User: A tryptophan stands out in the helical site on this target, a peptidase from unclassified Microviridae. How does a minibinder fit around it?

The target sequence is MYIPKWFTLEELIRTDSTSQENNIPSWDCIVRLMALCRYVLDPIREKYGKPIIVTSGYRSRFLNELVGGVSTSQHRSGLAADLRCDDPKALFDLISESDLPFDQLIYYQKRKFVHVSYSPTYRHSVIIRPD

The starting binder is QPLKLSKESLRILRQLVEIFDEAIEEFANNSSFESPSSLSSRVNALLASLSPDRKKIFYRVFRIMLDPDAFREALRAADEQ

Predicted complex (target, then binder):
């Protein structure tokens, strides 16, 4: 049985954009968040060796619309997390060059954060966005 | 501070751990996981078997399961019993 090492459920569902009762995951989303931690987030934190802040994890339909997310966002399904840290470019490079089973990896250059997801198909899709 | 769980809370913890551990493996092995009805049915059946007071225990135990430090403490305390 896997035990998460670095991330809690509370921080993966937390939001400052609306009250917490508007962002409660289903059990299926919780399973996917636990898988995201096991296969991607905990290994990333181990490799990076420094604090990583989850700025967005699970998004309910309501929260996703409120923040302008696309309707098919992986955050809606508990598959993705947005990460900030002291050196987001270094974090992005670390993940992109790894064998970790990430599905989608996006570096937002001006906004200075990394979006990463897990899915069983783990496509290793890597995108750099100038925004 | 060490967590002490009642026998009922430890029973619920074991049931949750089994349910979620199997679900994580099913998700990792199945690209069509978008309809995981087995998990929802098993969790809902467990919840339906609980009185309102025990539903509060369920959610407390669930949060322990997803907090690494609290979970290790609960397991250590259980082994000392």
């Amino acid at each position: 049985m896997y035990i998460p090492k670095w991330f809690t459920l509370e921080e993966l569902i937390r939001t400052d954009s609306t009250s917490q009762e508007n962002n409660i995951p289903s059990w299926d989303c919780i399973v996917r968040l636990m898988a995201l931690c096991r296969y991607v987030l905990d290994p990333i934190r181990e490799k990076y060796g420094k604090p990583i802040i989850v700025t967005s994890g699970y998004r309910s339909r309501f929260l996703n619309e409120l923040v302008g997310g696309v309707s098919t966002s992986q955050h809606r399904s508990g598959l993705a997390a947005d990460l900030r840290c002291d050196d987001p470019k270094a974090l992005f490079d670390l993940i992109s060059e790894s064998d970790l089973p990430f599905d989608q990896l996006i570096y937002y250059q001006k906004r200075k954060f990394v979006h990463v997801s897990y899915s069983p198909t783990y496509r290793h899709s890597v995108i750099i966005r100038p925004d | 501070q060490p967590l002490k769980l009642s026998k009922e809370s430890l029973r619920i913890l074991r049931q949750l751990v089994e349910i979620f551990d199997e679900a994580i493996e099913e998700f990792a092995n199945n690209s069509s996981f978008e309809s995981p009805s087995s998990l929802s049915s098993r969790v809902n059946a467990l919840l339906a078997s609980l009185s309102p007071d025990r539903k509060k225990i369920f959610y407390r135990v669930f949060r322990i399961m997803l907090d690494p430090d609290a979970f290790r403490e609960a397991l250590r305390a259980a082994d000392e019993q």

Model: All structures and binding effects here are model predictions, and experiments might show something different. That tryptophan, the target's W27, meets binder F20, L39, V43, F58 and F62. The binder's first helix also lies along target M1, V31, M34 and A35.

User: The first round tries I24F. What happens?

Model: The modelled interaction stays about the same, so the starting design stands. In helix 1, isoleucine touches target M34 and A35, and phenylalanine extends this to V31, R38 and Y39. The ring fits, but binder A23 and P68 lose contacts, perhaps offsetting the gain.

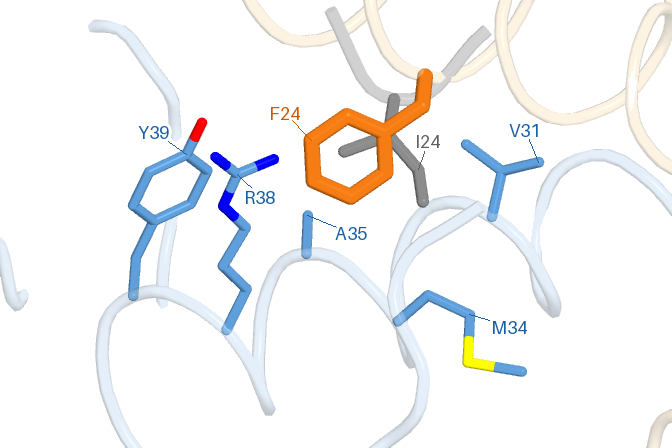
I24F is shown with the old side chain in gray, the new in orange, and target V31, M34, A35, R38 and Y39 in blue. Here and below, any dashes link polar atoms that lie close in one sampled model; some don't hold up in repeat predictions, and the text doesn't count them.

User: What about A28F+P36Y?

Model: The modelled interaction gets much weaker, and the pair is dropped. Binder A28 in helix 1 rests against target Y39, while loop residue P36 has no consistent partner. With both rings added, the binder cannot be placed reliably, and neither mutation can be singled out.

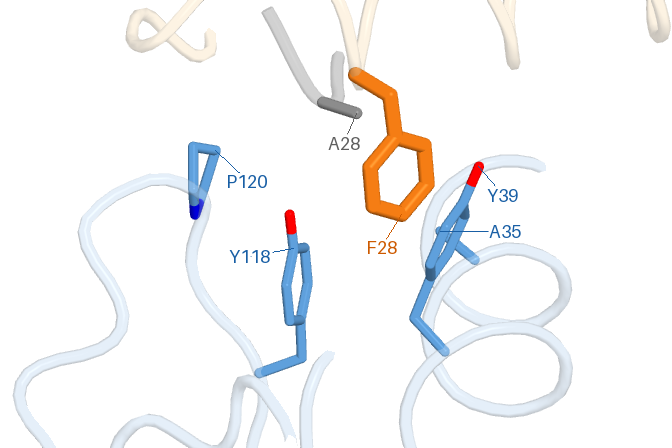
A28F is shown with target A35, Y39, Y118 and P120.

User: And F58L+Y59F?

Model: These helix 3 mutations weaken the modelled interaction and are not kept. Leucine still touches target W27, as phenylalanine did, and position 59 makes no lasting contact either way. Binder L66 loses target M34. The smaller side chain at 58 or the missing hydroxyl at 59 could be responsible.

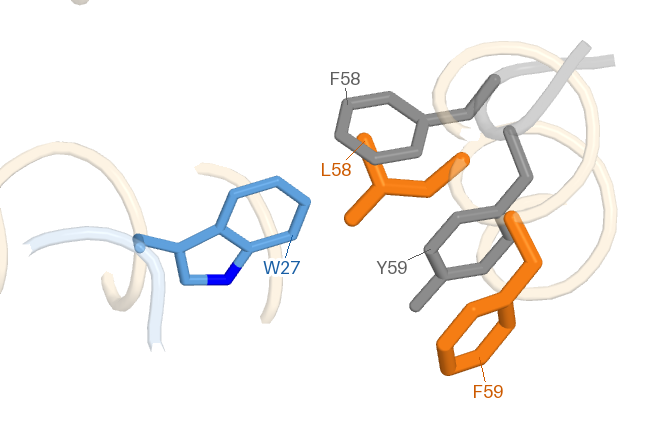
F58L+Y59F is shown with target W27.

User: How does V17T+M65Y fare?

Model: The modelled interaction gets weaker, so neither stays. Threonine in helix 1 keeps valine's contact with target M1. In helix 3, methionine only grazes target M34, whereas tyrosine packs there and hydrogen-bonds to the backbone of target Y2. That bond may not repay a more polar position 17 and the lost contact between binder P68 and target P4.

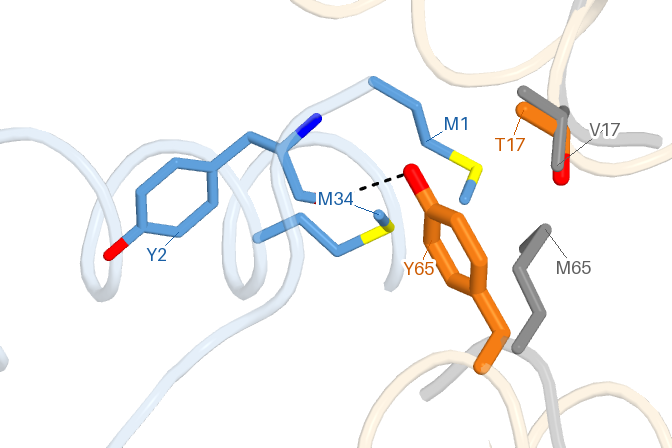
V17T+M65Y is shown with target M1, Y2 and M34.

User: What does A28F do alone?

Model: It weakens the modelled interaction and is discarded. The ring adds target Y118 to alanine's contact with Y39, but binder L66 and P68 lose partners, suggesting that its bulk shifts the fit. The earlier, larger loss therefore seems to involve P36Y too.

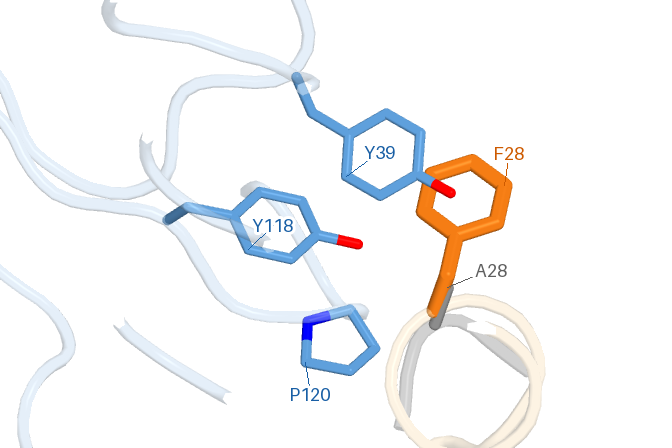
A28F is shown with target Y39, Y118 and P120.

User: What comes of D21S+F58Y?

Model: The modelled interaction is essentially unchanged, and the starting design remains. Serine in helix 1 touches target M1 just as aspartate does, while tyrosine in helix 3 gives up phenylalanine's contact with target W27. Neither that contact nor the charge at 21 looks essential, though the effects could cancel.

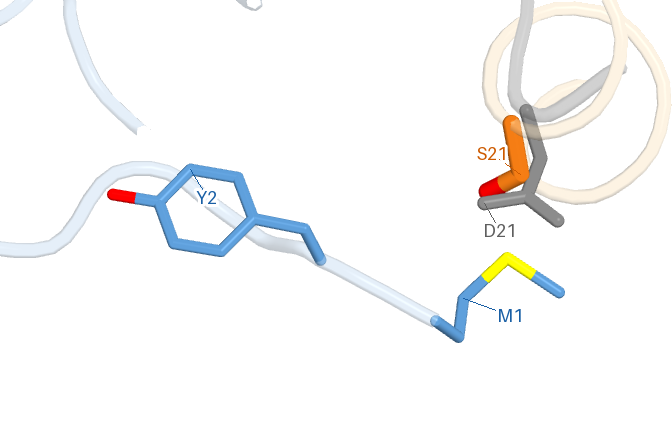
D21S is shown with target M1 and Y2.

User: What about F20N?

Model: The modelled interaction gets far weaker, and phenylalanine stays. From helix 1, its ring covers target W27, I30, V31 and M34. Asparagine yields no dependable binding arrangement, probably because a small polar amide cannot fill this hydrophobic patch.

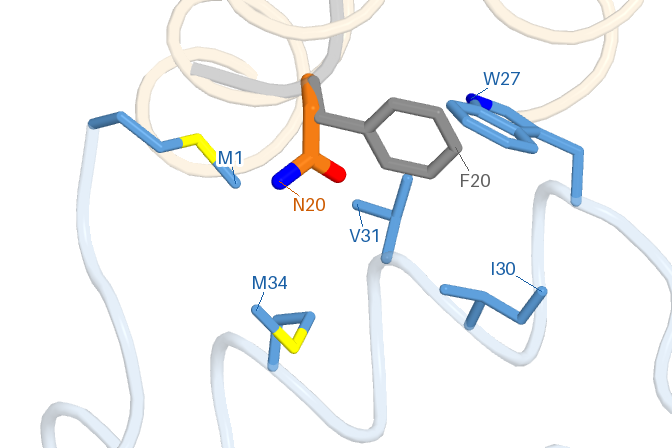
F20N is shown with target M1, W27, I30, V31 and M34.

User: And P68N?

Model: The modelled interaction gets stronger, making this the best design so far. Proline, in the loop after helix 3, touches target P4 and K5, while asparagine has no regular partner. Elsewhere, binder L16 gains target W27, Y59 gains target I24, and F20 trades target M34 for M1. Binder F58 loses target W27, and F62 loses target I30. Removing the rigid proline may let the binder settle differently.

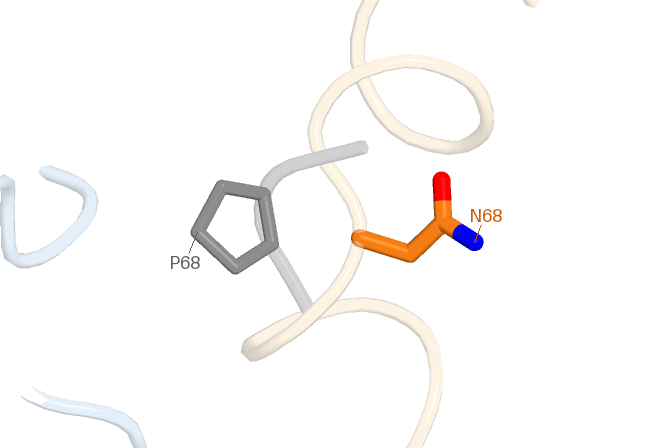
P68N is shown with the old binder overlaid on the new pose and no target residue near enough to draw.

User: With P68N in place, what does S37L+F62Y do?

Model: It makes the modelled interaction much weaker and is set aside. Loop position 37 goes from no steady contact to touching target D28 and V31. In helix 3, tyrosine keeps phenylalanine's contact with target W27 and adds I30, but binder L16, F20 and I24 each lose a partner. A hydroxyl in hydrophobic surroundings, or leucine beside a charge, could be costly.

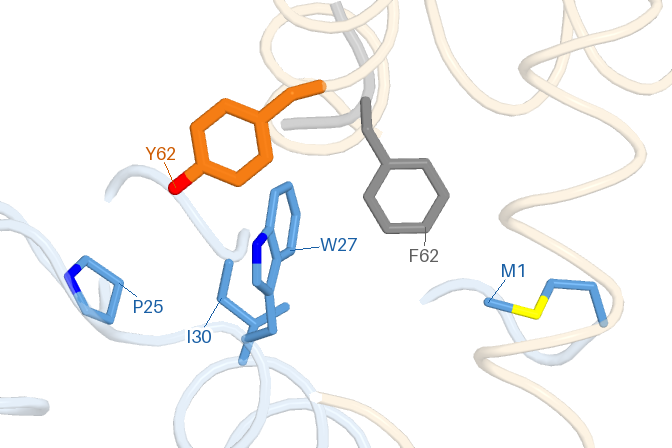
F62Y is shown with target M1, P25, W27 and I30.

User: How about Y59K?

Model: The modelled interaction weakens, so tyrosine is retained. In the best design so far, this helix 3 residue lies against target I24, W27 and I30 and hydrogen-bonds to the backbone of target P25. Lysine holds none of these, suggesting that the spot suits a ring tipped with a hydroxyl.

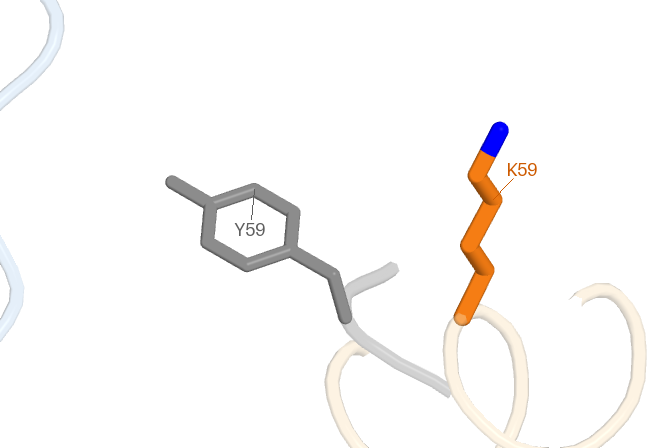
Y59K is shown with the old binder overlaid on the new pose and no target residue within drawing range.

User: What happens with F20R+D21R?

Model: The modelled interaction becomes far weaker, and both are dropped. In helix 1, F20 covers target M1, W27, I30 and V31, and D21 touches target M1. With the arginines, the binder's placement is uncertain. Charge on this greasy patch is a likely cause, consistent with F20N, though D21R may contribute.

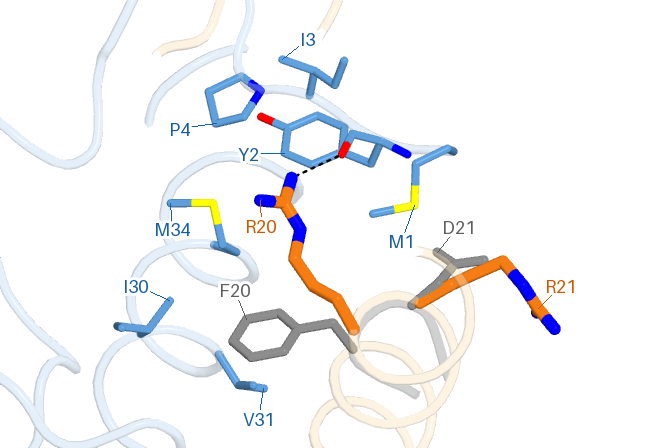
F20R+D21R is shown with target M1, Y2, I3, P4, I30, V31 and M34.

User: And L66I?

Model: The modelled interaction holds about level, so leucine stays. Near the end of helix 3, it brushes target M1, I3, L9 and I30. Isoleucine sits more firmly against M1 and L9, while binder R63 loses target I30. Either similarly sized hydrophobic side chain seems acceptable.

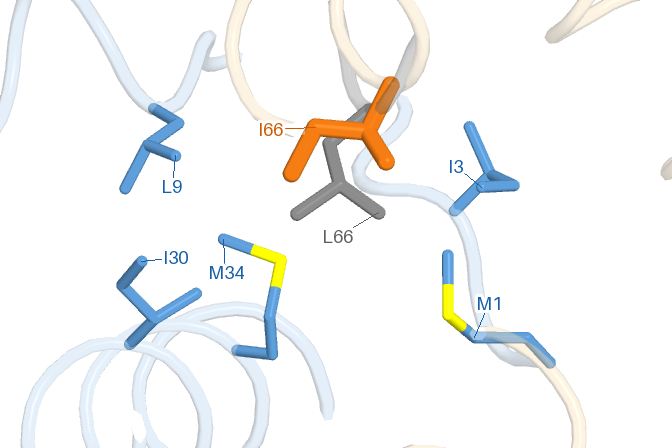
L66I is shown with target M1, I3, L9, I30 and M34.

User: What does A23K+R63E give?

Model: A much weaker modelled interaction, so neither is carried forward. Binder A23 in helix 1 touches target V31, while R63 in helix 3 lies on target L9 and I30 and forms a salt bridge with E10. The variant has no trustworthy pose. Glutamate could repel target E10, and lysine could crowd V31, but this round cannot separate them.

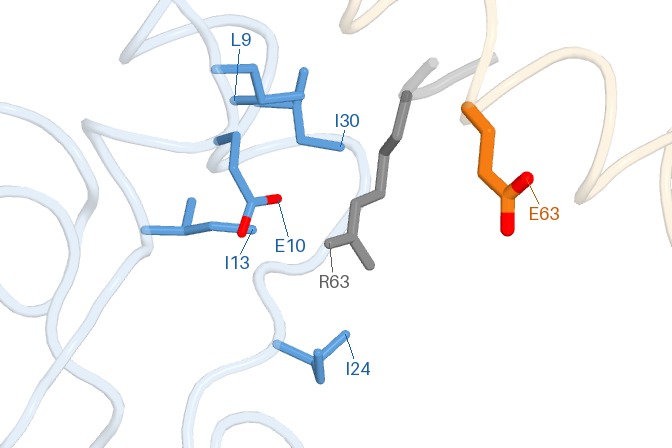
R63E is shown on the earlier design's pose with target L9, E10, I13, I24 and I30.

User: What about S37A+L66F?

Model: The modelled interaction gets far weaker, and the pair is discarded. Loop position 37 has no stable contact before or after. At 66, leucine's light touches give way to a ring against target P4, T8, L9 and M34. Binder L16 loses target W27, F20 loses target M1, and E25 loses a salt bridge to target R38. The ring may displace the binder, though S37A could share the blame.

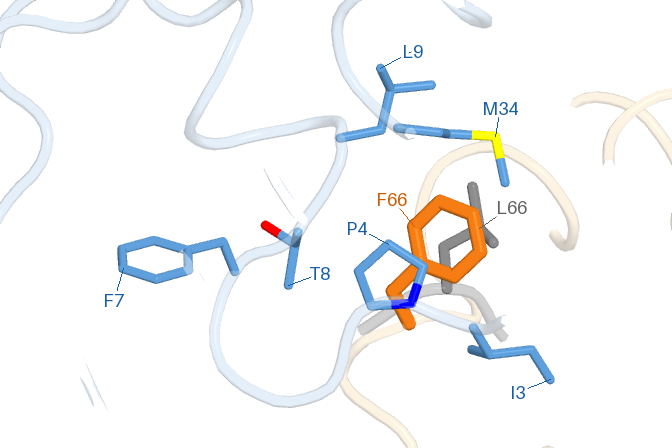
L66F is shown with target I3, P4, F7, T8, L9 and M34, with the old binder overlaid on the new pose.

User: How does V61L turn out?

Model: It strengthens the modelled interaction and joins P68N in the best design so far. Neither side chain at this helix 3 position keeps contact with the target, and binder I24 loses target M34 and A35, so the contacts don't explain the gain. Leucine may favor the helix or pack better within the binder.

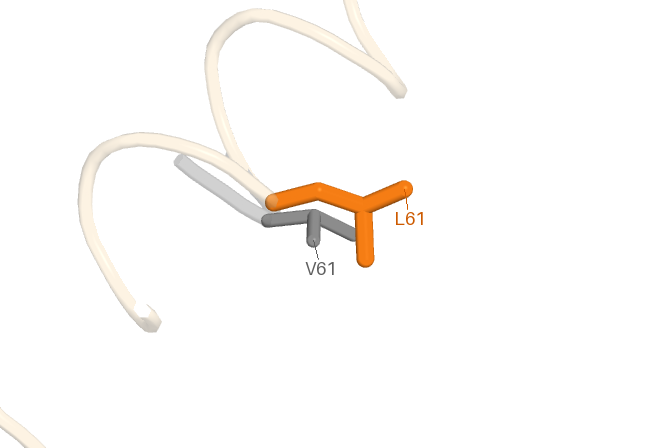
V61L is shown with no target residue close enough to draw.

User: And F62I?

Model: The modelled interaction gets much weaker, so phenylalanine remains. Its ring reaches from helix 3 to target M1 and W27, whereas isoleucine touches only W27. Binder L16 also loses that tryptophan. Being hydrophobic is apparently not enough here, and the flat ring's shape probably matters.

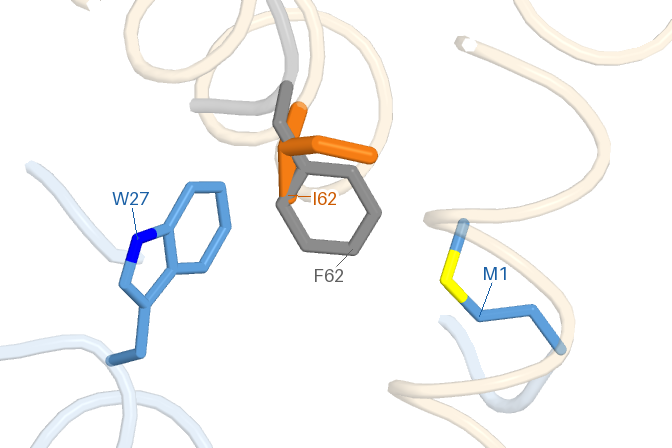
F62I is shown with target M1 and W27.

User: What follows from S37N+S40R?

Model: The modelled interaction hardly changes, and the pair is not adopted. In the best design so far, loop S37 and helix 2 S40 hydrogen-bond to target D28. Neither replacement holds a contact, even arginine with its opposite charge. Binder S35 bonds to target D28 instead, which may compensate.

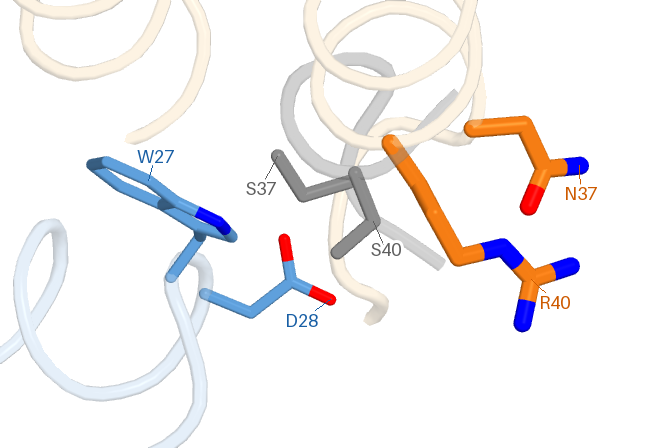
S37N+S40R is shown with target W27 and D28.

User: What about A28T+L39F?

Model: The modelled interaction gets stronger, and both are kept. Threonine in helix 1 adds target Y118 to alanine's contact with Y39, as phenylalanine did, but with less bulk. In helix 2, the new ring keeps leucine's contacts with target W27 and V31 while leaving D28. Binder I24 regains target M34 and A35. Hydrophobic packing may improve, but neither mutation can take sole credit.

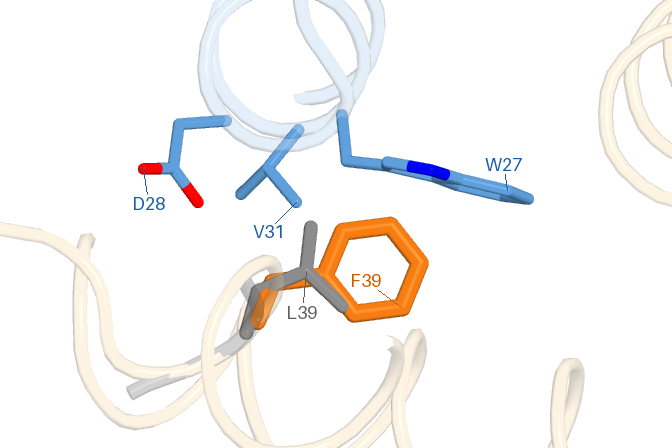
L39F is shown with target W27, D28 and V31.

User: Which design is best overall?

Model: The one carrying A28T+L39F+V61L+P68N. Its modelled interaction is much stronger than the starting design's, and its interface is predicted with confidence.

Its sequence is QPLKLSKESLRILRQLVEIFDEAIEEFTNNSSFESPSSFSSRVNALLASLSPDRKKIFYRLFRIMLDNDAFREALRAADEQ

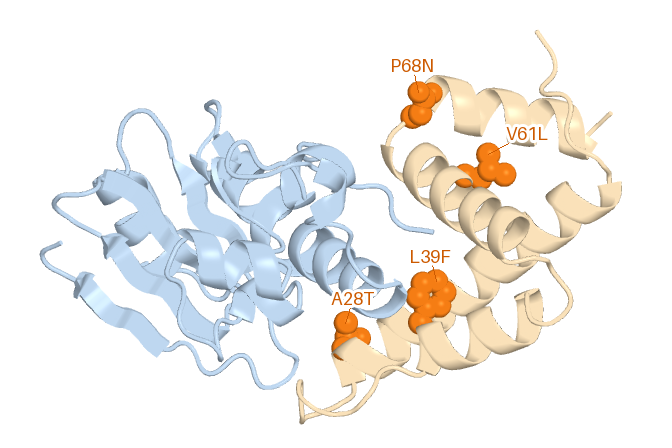
The final complex shows the target in pale blue and the binder in pale orange, with side chains that differ from the start as orange spheres.

User: So what does this target want from a binder?

Model: The predictions favor hydrophobic cover over target M1, W27, I30, V31 and M34. The clearest preferences are phenylalanine at binder positions 20 and 62, and tyrosine at 59, whose hydroxyl can bond to the target's backbone. Binder L16, F39 and V43 help enclose the tryptophan, while F27 and the modestly sized T28 lie by target Y118.

At the polar edges, the favored design pairs binder R63 with target E10 and offers serines to target D28, though those serines appear replaceable. Position 66 suits leucine or isoleucine. Binder L61 and N68 help without steady target contacts.

The predictions argue against polar or charged residues at binder position 20, lysine at 59, isoleucine at 62 and phenylalanine at 28. Tyrosine at 62, glutamate at 63 and phenylalanine at 66 are also suspect, but appear only in paired mutations. Extra contacts are not worth pursuing if they disturb the existing fit.